Scientist: The target is a prophage protein: MKDLTLKFADRADFSAFMESIGYYDDESMQDDILIDVIGNVYKETGELTEDGEPVCVKEDGYFVNVRIINDSQISSLFDEHAVAVEHQLRSWM

The starting nanobody, numbered sequentially along its chain, is: QLQLVESGGGLVQAGGSMRLSCAASRNIEDYNMGWHRQAPGKQRELVAKIALRLTNYADSVKGRFTISRDNTKNTVYLQMNSLKVEDTAVYYCAAYDEYIGKAYWGQGTQVTVSS

Predicted complex (target, then binder):
Amino acid sequence: MKDLTLKFADRADFSAFMESIGYYDDESMQDDILIDVIGNVYKETGELTEDGEPVCVKEDGYFVNVRIINDSQISSLFDEHAVAVEHQLRSWM
Amino acid sequence: QLQLVESGGGLVQAGGSMRLSCAASRNIEDYNMGWHRQAPGKQRELVAKIALRLTNYADSVKGRFTISRDNTKNTVYLQMNSLKVEDTAVYYCAAYDEYIGKAYWGQGTQVTVSS
């Protein structure tokens, strides 16, 4: 089992990638590769607005977590988008 | 801005089925949508989510629960089969707004599974 974090330019870039690898048409791939869309990521700057709300900045990129269950050779599909993260990102909550 | 209203909860026997609905006040096609639940004395947990054409499930519900959505009706569903007593919880619908980094929550619907 292998966990990856992927970075794309935006939602459209990710959607096109998924079509290009044929994910939705390949039941075996869907069983072996679990995908968890994170999306846009925001971080607080430490500053506040005039109304006292935290100022947030969107991180560059559109992020997706991938879990490869059975076949590490499949991980090469993601090499162009894989990024190093200290902790696995969560979509929300 | 976005309002979510859950329905379909109630009392069901273990082994039974139930379908939850979440009606949204506007189009949900571009939202990541999810179902969470909170059992008494426990933290709220993600049960299922749907983003684009992708679905994800908590391990405890895989194979038994199915999330789906109908964008023409602005509605998200949770089909729950083979219900267990441990599925007893308040179920909440959520919509994650990727543009502003926030989630909208419904008020919740109670599901009670009796043995």
């Amino acid at each position: 089992m292998k966990d990856l974090t992927l970075k794309f330019a935006d939602r459209a870039d990710f959607s096109a990638f998924m079509e290009s690898i044929g994910y939705y048409d390949d039941e075996s791939m869907q069983d072996d590769i679990l995908i968890d869309v994170i999306g846009n990521v925001y971080k607080e700057t430490g500053e506040l607005t005039e109304d006292g709300e935290p100022v947030c900045v969107k991180e560059d990129g559109y992020f997706v977590n991938v879990r490869i269950i059975n076949d590490s050779q499949i991980s090469s599909l993601f090499d162009e988008h894989a990024v190093a993260v200290e902790h696995q990102l969560r979509s929300w909550m | 801005q976005l309002q979510l209203v859950e329905s379909g909860g109630g009392l069901v026997q273990a082994g039974g089925s139930m379908r939850l609905s979440c009606a949204a006040s506007r189009n949900i096609e571009d939202y990541n949508m999810g179902w969470h639940r909170q059992a008494p004395g426990k933290q709220r947990e993600l049960v299922a989510k749907i983003a684009l054409r992708l679905t994800n499930y908590a391990d405890s519900v895989k194979g038994r629960f199915t999330i789906s959505r109908d964008n023409t009706k602005n509605t998200v569903y949770l089909q729950m089969n083979s219900l267990k007593v441990e599925d007893t919880a308040v179920y909440y619908c959520a919509a994650y707004d990727e543009y502003i980094g926030k989630a909208y929550w419904g008020q919740g619907t109670q599901v009670t599974v009796s043995s």

Colleague: All the structures and outcomes here are computational predictions about the binding interface, not measurements.

Scientist: In the binder's CDR2, R53 forms a salt bridge with target E19 and rests against Y24, while L54 nestles among target F14, Y23, Y24 and I35. Is R53M with L54Y a downgrade from the start?

Colleague: Yes, a large predicted downgrade, with no reliable bound arrangement. Losing the charge or crowding a hydrophobic pocket with tyrosine could each be responsible.

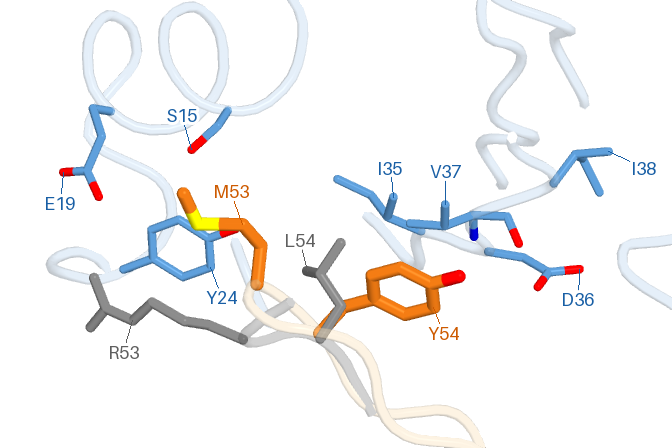
R53M and L54Y overlaid on the earlier pose near target E19, Y24 and I35, with old side chains gray, new ones orange and target residues blue. Only one of the repeated predictions is pictured each time, with dashes for its possible hydrogen bonds; the text follows the consensus of the predictions, so the two can differ.

Scientist: Binder D30, in CDR1, only grazes target R11. Is D30L with R53M a poorer binder than the start?

Colleague: Yes, it is predicted to be far poorer, and its placement is uncertain. Suspicion falls on the shared R53M, though neither variant isolates it.

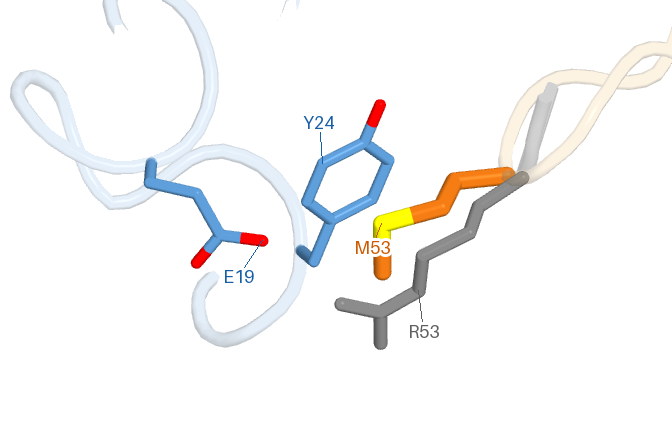
R53M overlaid on the earlier pose beside target E19 and Y24.

Scientist: R53S changes only that arginine, the partner of target E19 and Y24. Would the binder lose grip?

Colleague: Yes, its modelled grip loosens sharply, leaving no dependable pose. Serine is short and neutral, so arginine's charge, reach or both probably matter.

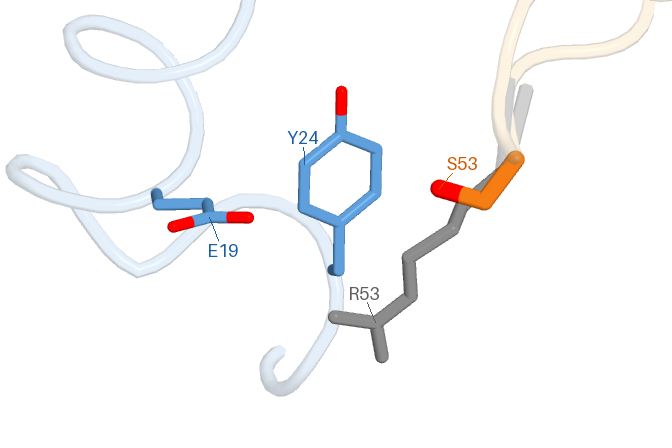
R53S beside target E19 and Y24.

Scientist: Binder L52, in CDR2, lies against target R11 and F14. Is L52V an upgrade when paired with D30T at the interface's edge?

Colleague: No, a steep predicted downgrade, without a convincing docked structure. Valine may be too short to fill leucine's place, but D30T could contribute too.

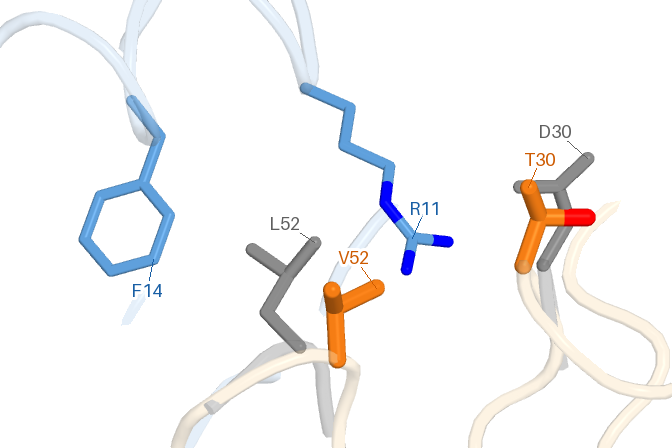
L52V and D30T overlaid on the earlier pose near target R11 and F14.

Scientist: Binder N32, in CDR1, brushes target R11, V37 and W92, and G101, in CDR3, skims target Y42. Is N32E with G101F neutral for binding?

Colleague: No, it is predicted to be very detrimental. The complex is too uncertain to show why, although both mutations add bulk where room may be limited.

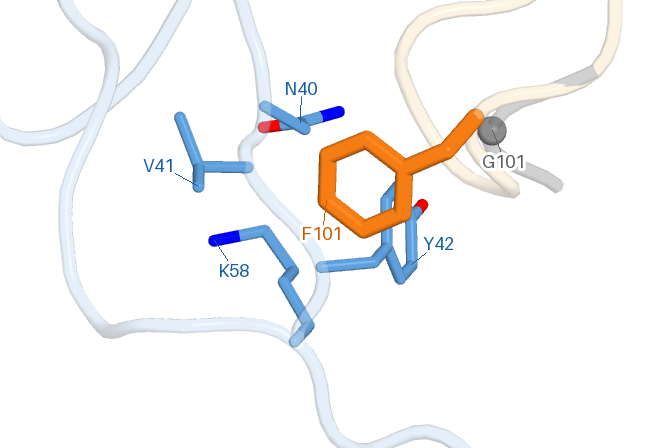
G101F overlaid on the earlier pose near target N40, V41 and Y42.

Scientist: Binder A94, at the base of CDR3, touches target W92. True or false: A94M would outperform the start.

Colleague: False, the two are predicted to tie. Methionine also meets W92, while binder N56 stops packing against target D36. The longer side chain seems tolerated without net benefit, so the start remains the current lead.

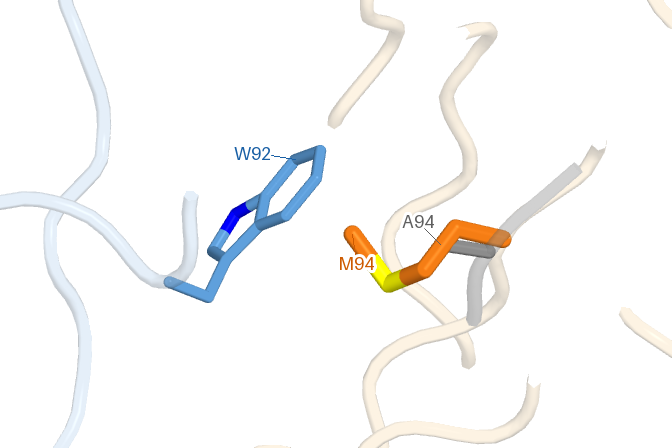
A94M beside target W92.

Scientist: L52E with R53M changes the binder's neighbors of target R11, F14, E19 and Y24. Should that count as a downgrade?

Colleague: Yes, a predicted downgrade, though milder than the other R53M variants. No trustworthy pose emerges to explain the difference. Giving up both a hydrophobic contact and a salt bridge plausibly accounts for the decline.

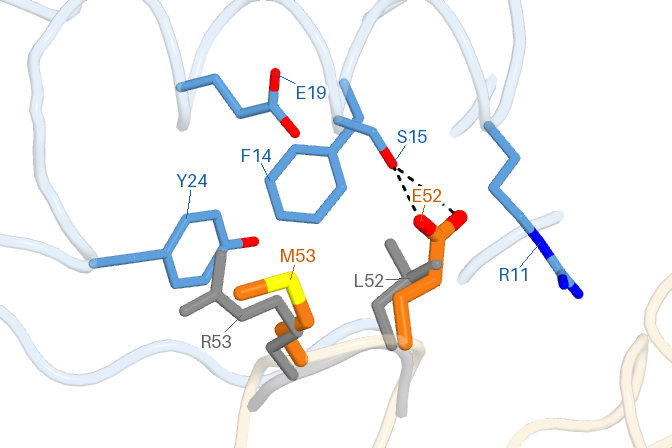
L52E and R53M near target R11, F14, E19 and Y24.

Scientist: Binder E98, in CDR3, forms a salt bridge with target R11, and both touches and hydrogen-bonds to Y62. Its backbone bonds to target N40 and Y42. Is E98T a poorer binder?

Colleague: Yes, poorer in the prediction, and its contacts can't be assigned with confidence. Threonine lacks the negative charge that probably suits this polar patch.

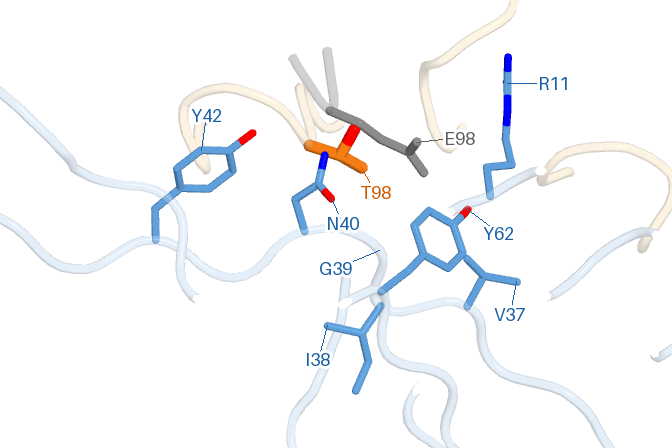
E98T near target R11, N40, Y42 and Y62.

Scientist: Binder N32 has only those glancing contacts, and A103, in CDR3, has no consistent partner. Would N32D with A103M lose grip?

Colleague: No, its predicted grip tightens, making this the current lead. D32 forms a salt bridge with target R11, and both D32 and M103 lean on target W92. Binder Y96 gains a hydrogen bond to the target's N40 backbone, while E98 loses its bond to target Y62. Charge pairing and better cover for the tryptophan may both help, but their shares can't be separated.

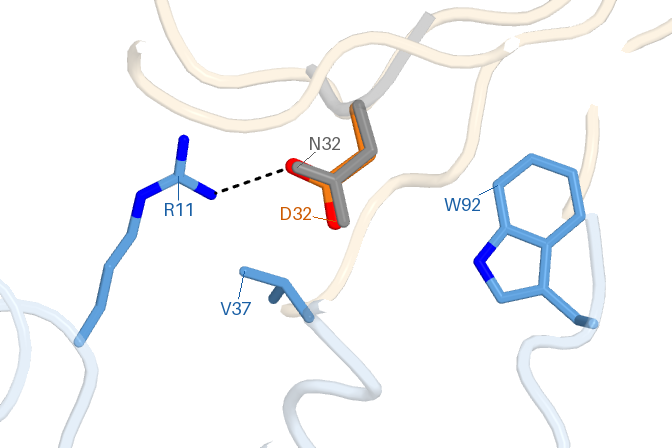
N32D near target R11, V37 and W92.

Scientist: On that new lead, binder G101 still hardly reaches target Y42. Is G101M an upgrade?

Colleague: No, a computed downgrade. Methionine does settle against Y42, and binder L52 picks up target S15. But binder A94 leaves target W92, and the hydrogen bonds from binder Y96 and Y99 to target N40 and Y42 disappear. Glycine may allow a loop shape worth more than the added packing.

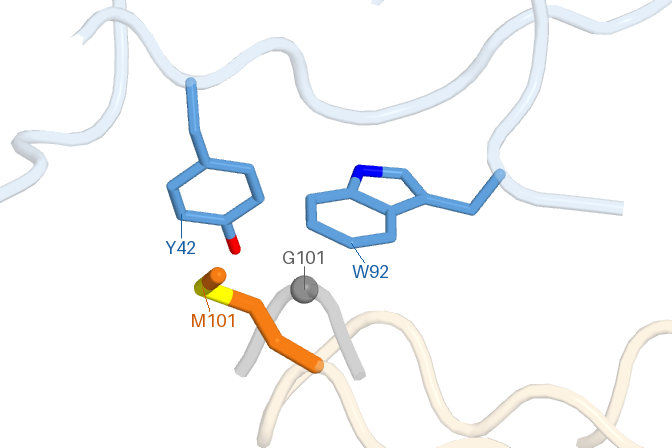
G101M near target Y42 and W92.

Scientist: Binder E98 still pairs with target R11 and bonds through its backbone to N40 and Y42. Is E98D, one carbon shorter, a neutral change?

Colleague: No, it is predicted to be beneficial, and it joins the current lead. D98 gives up the salt bridge but keeps the backbone bonds, fits against target G39 and N40, and adds hydrogen bonds to N40's side chain and backbone. Binder A94 loses its contact with target W92, and Y96 its bond to target N40. The shorter acid seems to fit the N40 loop better, perhaps affordably because binder D32 already pairs with R11.

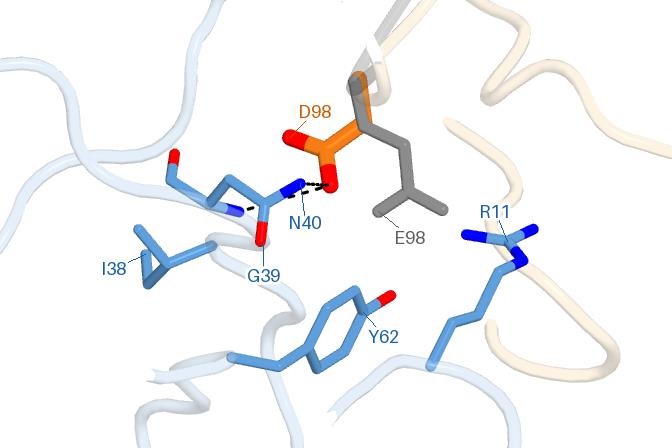
E98D near target R11, G39, N40 and Y62.

Scientist: Binder L52 now contacts target R11, F14 and S15, and L54 sits among target F14, M18, Y23, Y24 and I35. True or false: L52R with L54F would outperform the current lead.

Colleague: False, it is expected to underperform badly, with no well-defined binding mode. Arginine may be repelled by R11, and phenylalanine may overfill the pocket. Either could be enough.

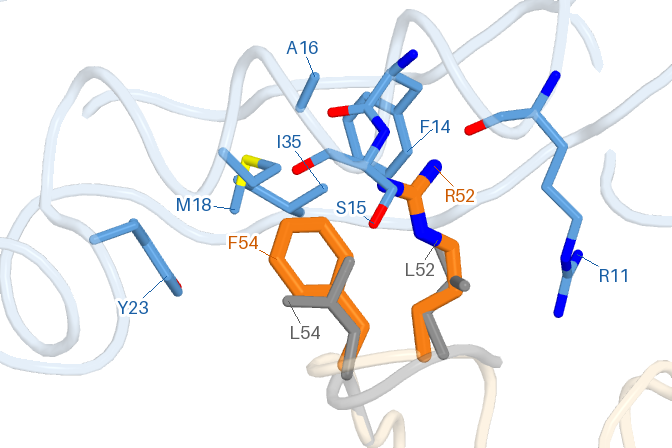
L52R and L54F overlaid on the earlier pose near target R11, F14, M18, Y23 and I35.

Scientist: D98T replaces the binder aspartate that hugs target G39 and N40. Is that a downgrade?

Colleague: Yes, a large one by prediction. Threonine retains only a backbone bond to N40. Elsewhere, binder H36 gains contact with target W92 and N56 loses it with target D36. A hydroxyl apparently can't replace the carboxylate's hydrogen bonding.

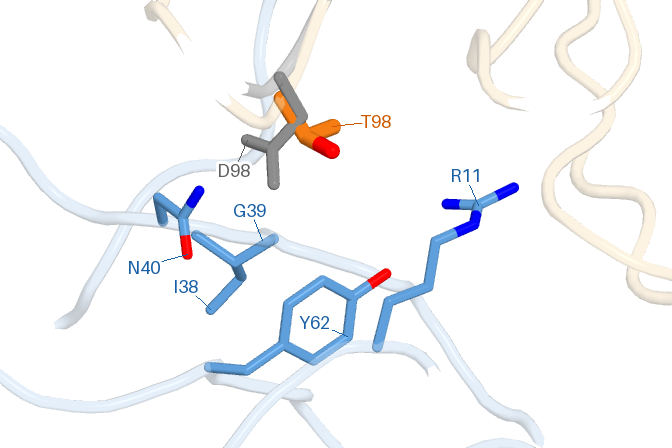
D98T near target R11, G39, N40 and Y62.

Scientist: Leucine branches much like that aspartate beside target N40, but is nonpolar. Is D98L a poorer binder?

Colleague: Yes, far poorer as modelled. L98 keeps the backbone bonds to target N40 and Y42 and rests on R11 and Y62, while binder N56 again slips off target D36. The side-chain bonds to N40 are gone, suggesting that packing is no substitute for an acid here.

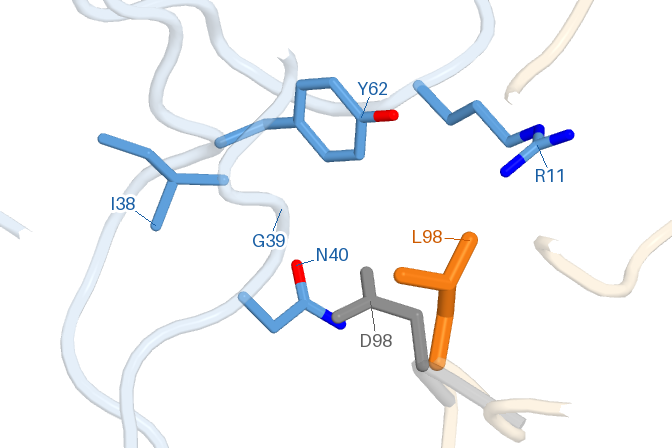
D98L near target R11, N40 and Y62.

Scientist: Binder R53 still engages target E19 and Y24. With the current lead's other mutations in place, would R53V lose grip?

Colleague: Yes, its predicted grip loosens greatly, and it has no reliable position on the target. Like serine and methionine, valine can't form a salt bridge with E19, and the gains elsewhere don't appear to compensate.

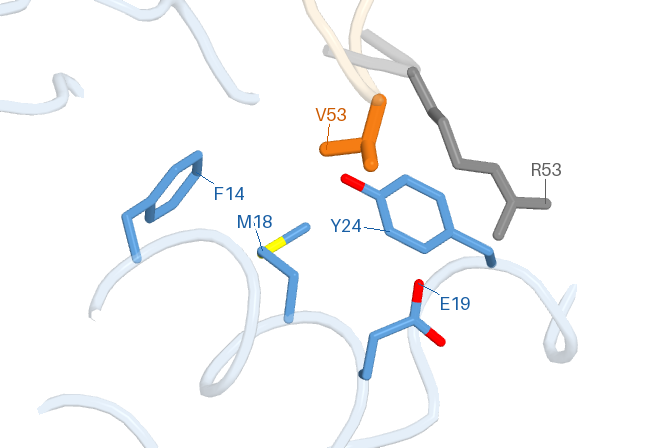
R53V overlaid on the earlier pose near target F14, M18, E19 and Y24.

Scientist: Binder A51, in CDR2, sits against target V37. Is A51V an upgrade?

Colleague: Yes, a predicted upgrade, and it is carried into the current lead. V51 has the same partner, and binder N56 stops packing against target D36. Those contacts don't explain the gain, though valine may fill the space beside V37 more snugly.

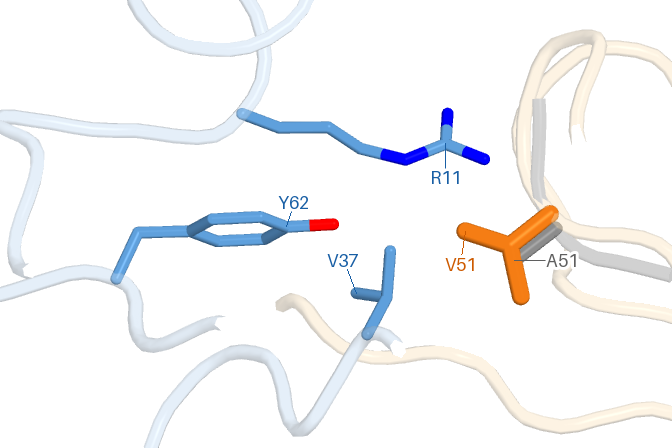
A51V near target R11, V37 and Y62.

Scientist: V51W enlarges that binder residue next to target V37, and D98L removes the acid at target N40. Is the combination neutral?

Colleague: No, it is computed to be highly detrimental, with no credible bound structure. D98L was already very costly alone, so tryptophan's part is unclear, although it may be too bulky.

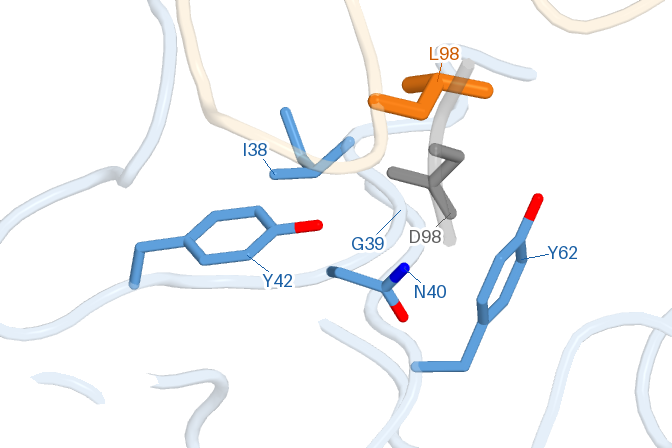
D98L near target G39, N40, Y42 and Y62.

Scientist: Binder G34, in CDR1, just reaches target M93, while L52 covers target R11, F14 and S15. True or false: G34W with L52D would outperform the current lead.

Colleague: False, it is predicted to underperform. W34 merely grazes target S91, and D52 only brushes R11 and S15. Binder Y96 loses target W92, and G101 loses its backbone bond to target Y42. Binder N56 regains target D36, and R69 no longer sits near the like-charged target R11, but that seems insufficient. Lost packing on F14 is a plausible cause, though G34W may share the blame.

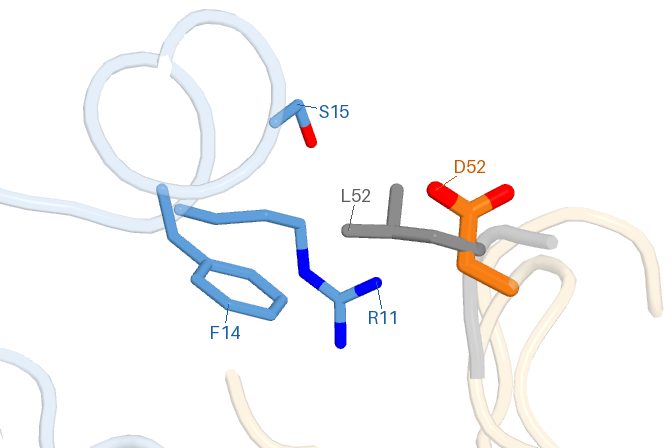
L52D near target R11, F14 and S15.

Scientist: Which design comes out best overall?

Colleague: The one carrying N32D, A51V, E98D and A103M. It is predicted to bind far better than the start, with a confidently modelled interface. Its sequence is: QLQLVESGGGLVQAGGSMRLSCAASRNIEDYDMGWHRQAPGKQRELVAKIVLRLTNYADSVKGRFTISRDNTKNTVYLQMNSLKVEDTAVYYCAAYDDYIGKMYWGQGTQVTVSS

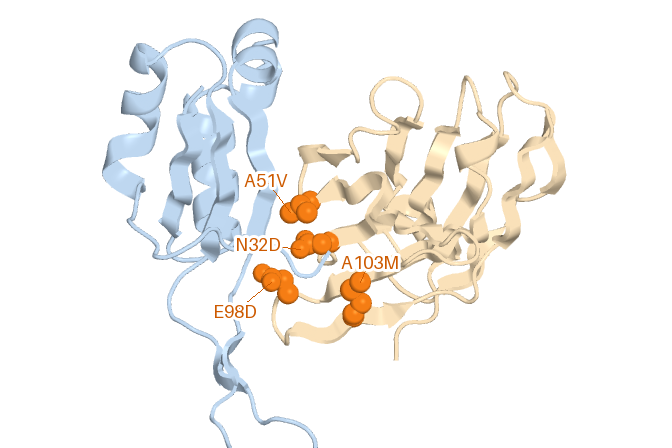
The final complex, with the target pale blue, the binder pale orange and side chains that differ from the start as orange spheres.

Scientist: What does this target want from a binder?

Colleague: In CDR2, the predictions favor arginine at 53 for target E19 and Y24, valine at 51 against target V37, and leucines at 52 and 54 around target F14, although those leucines are only ever changed alongside other mutations. Binder K49 pairs with target D36, N56 bonds to the target's I35 backbone, and framework H36 and L46 cover target M93, but no variant tests these.

Elsewhere, they favor aspartate at 98 for target N40, and glycine at 101, where the CDR3 backbone bonds to target Y42. Aspartate at 32 for target R11 and methionine at 103 for target W92 are favored as a pair. Binder A94 and Y96 also cover W92, and position 94 tolerates methionine.

The predictions argue against replacing R53, removing the acid at 98 or adding bulk at 101. More tentatively, they disfavor charged or shorter side chains at 52 and aromatic rings at 54.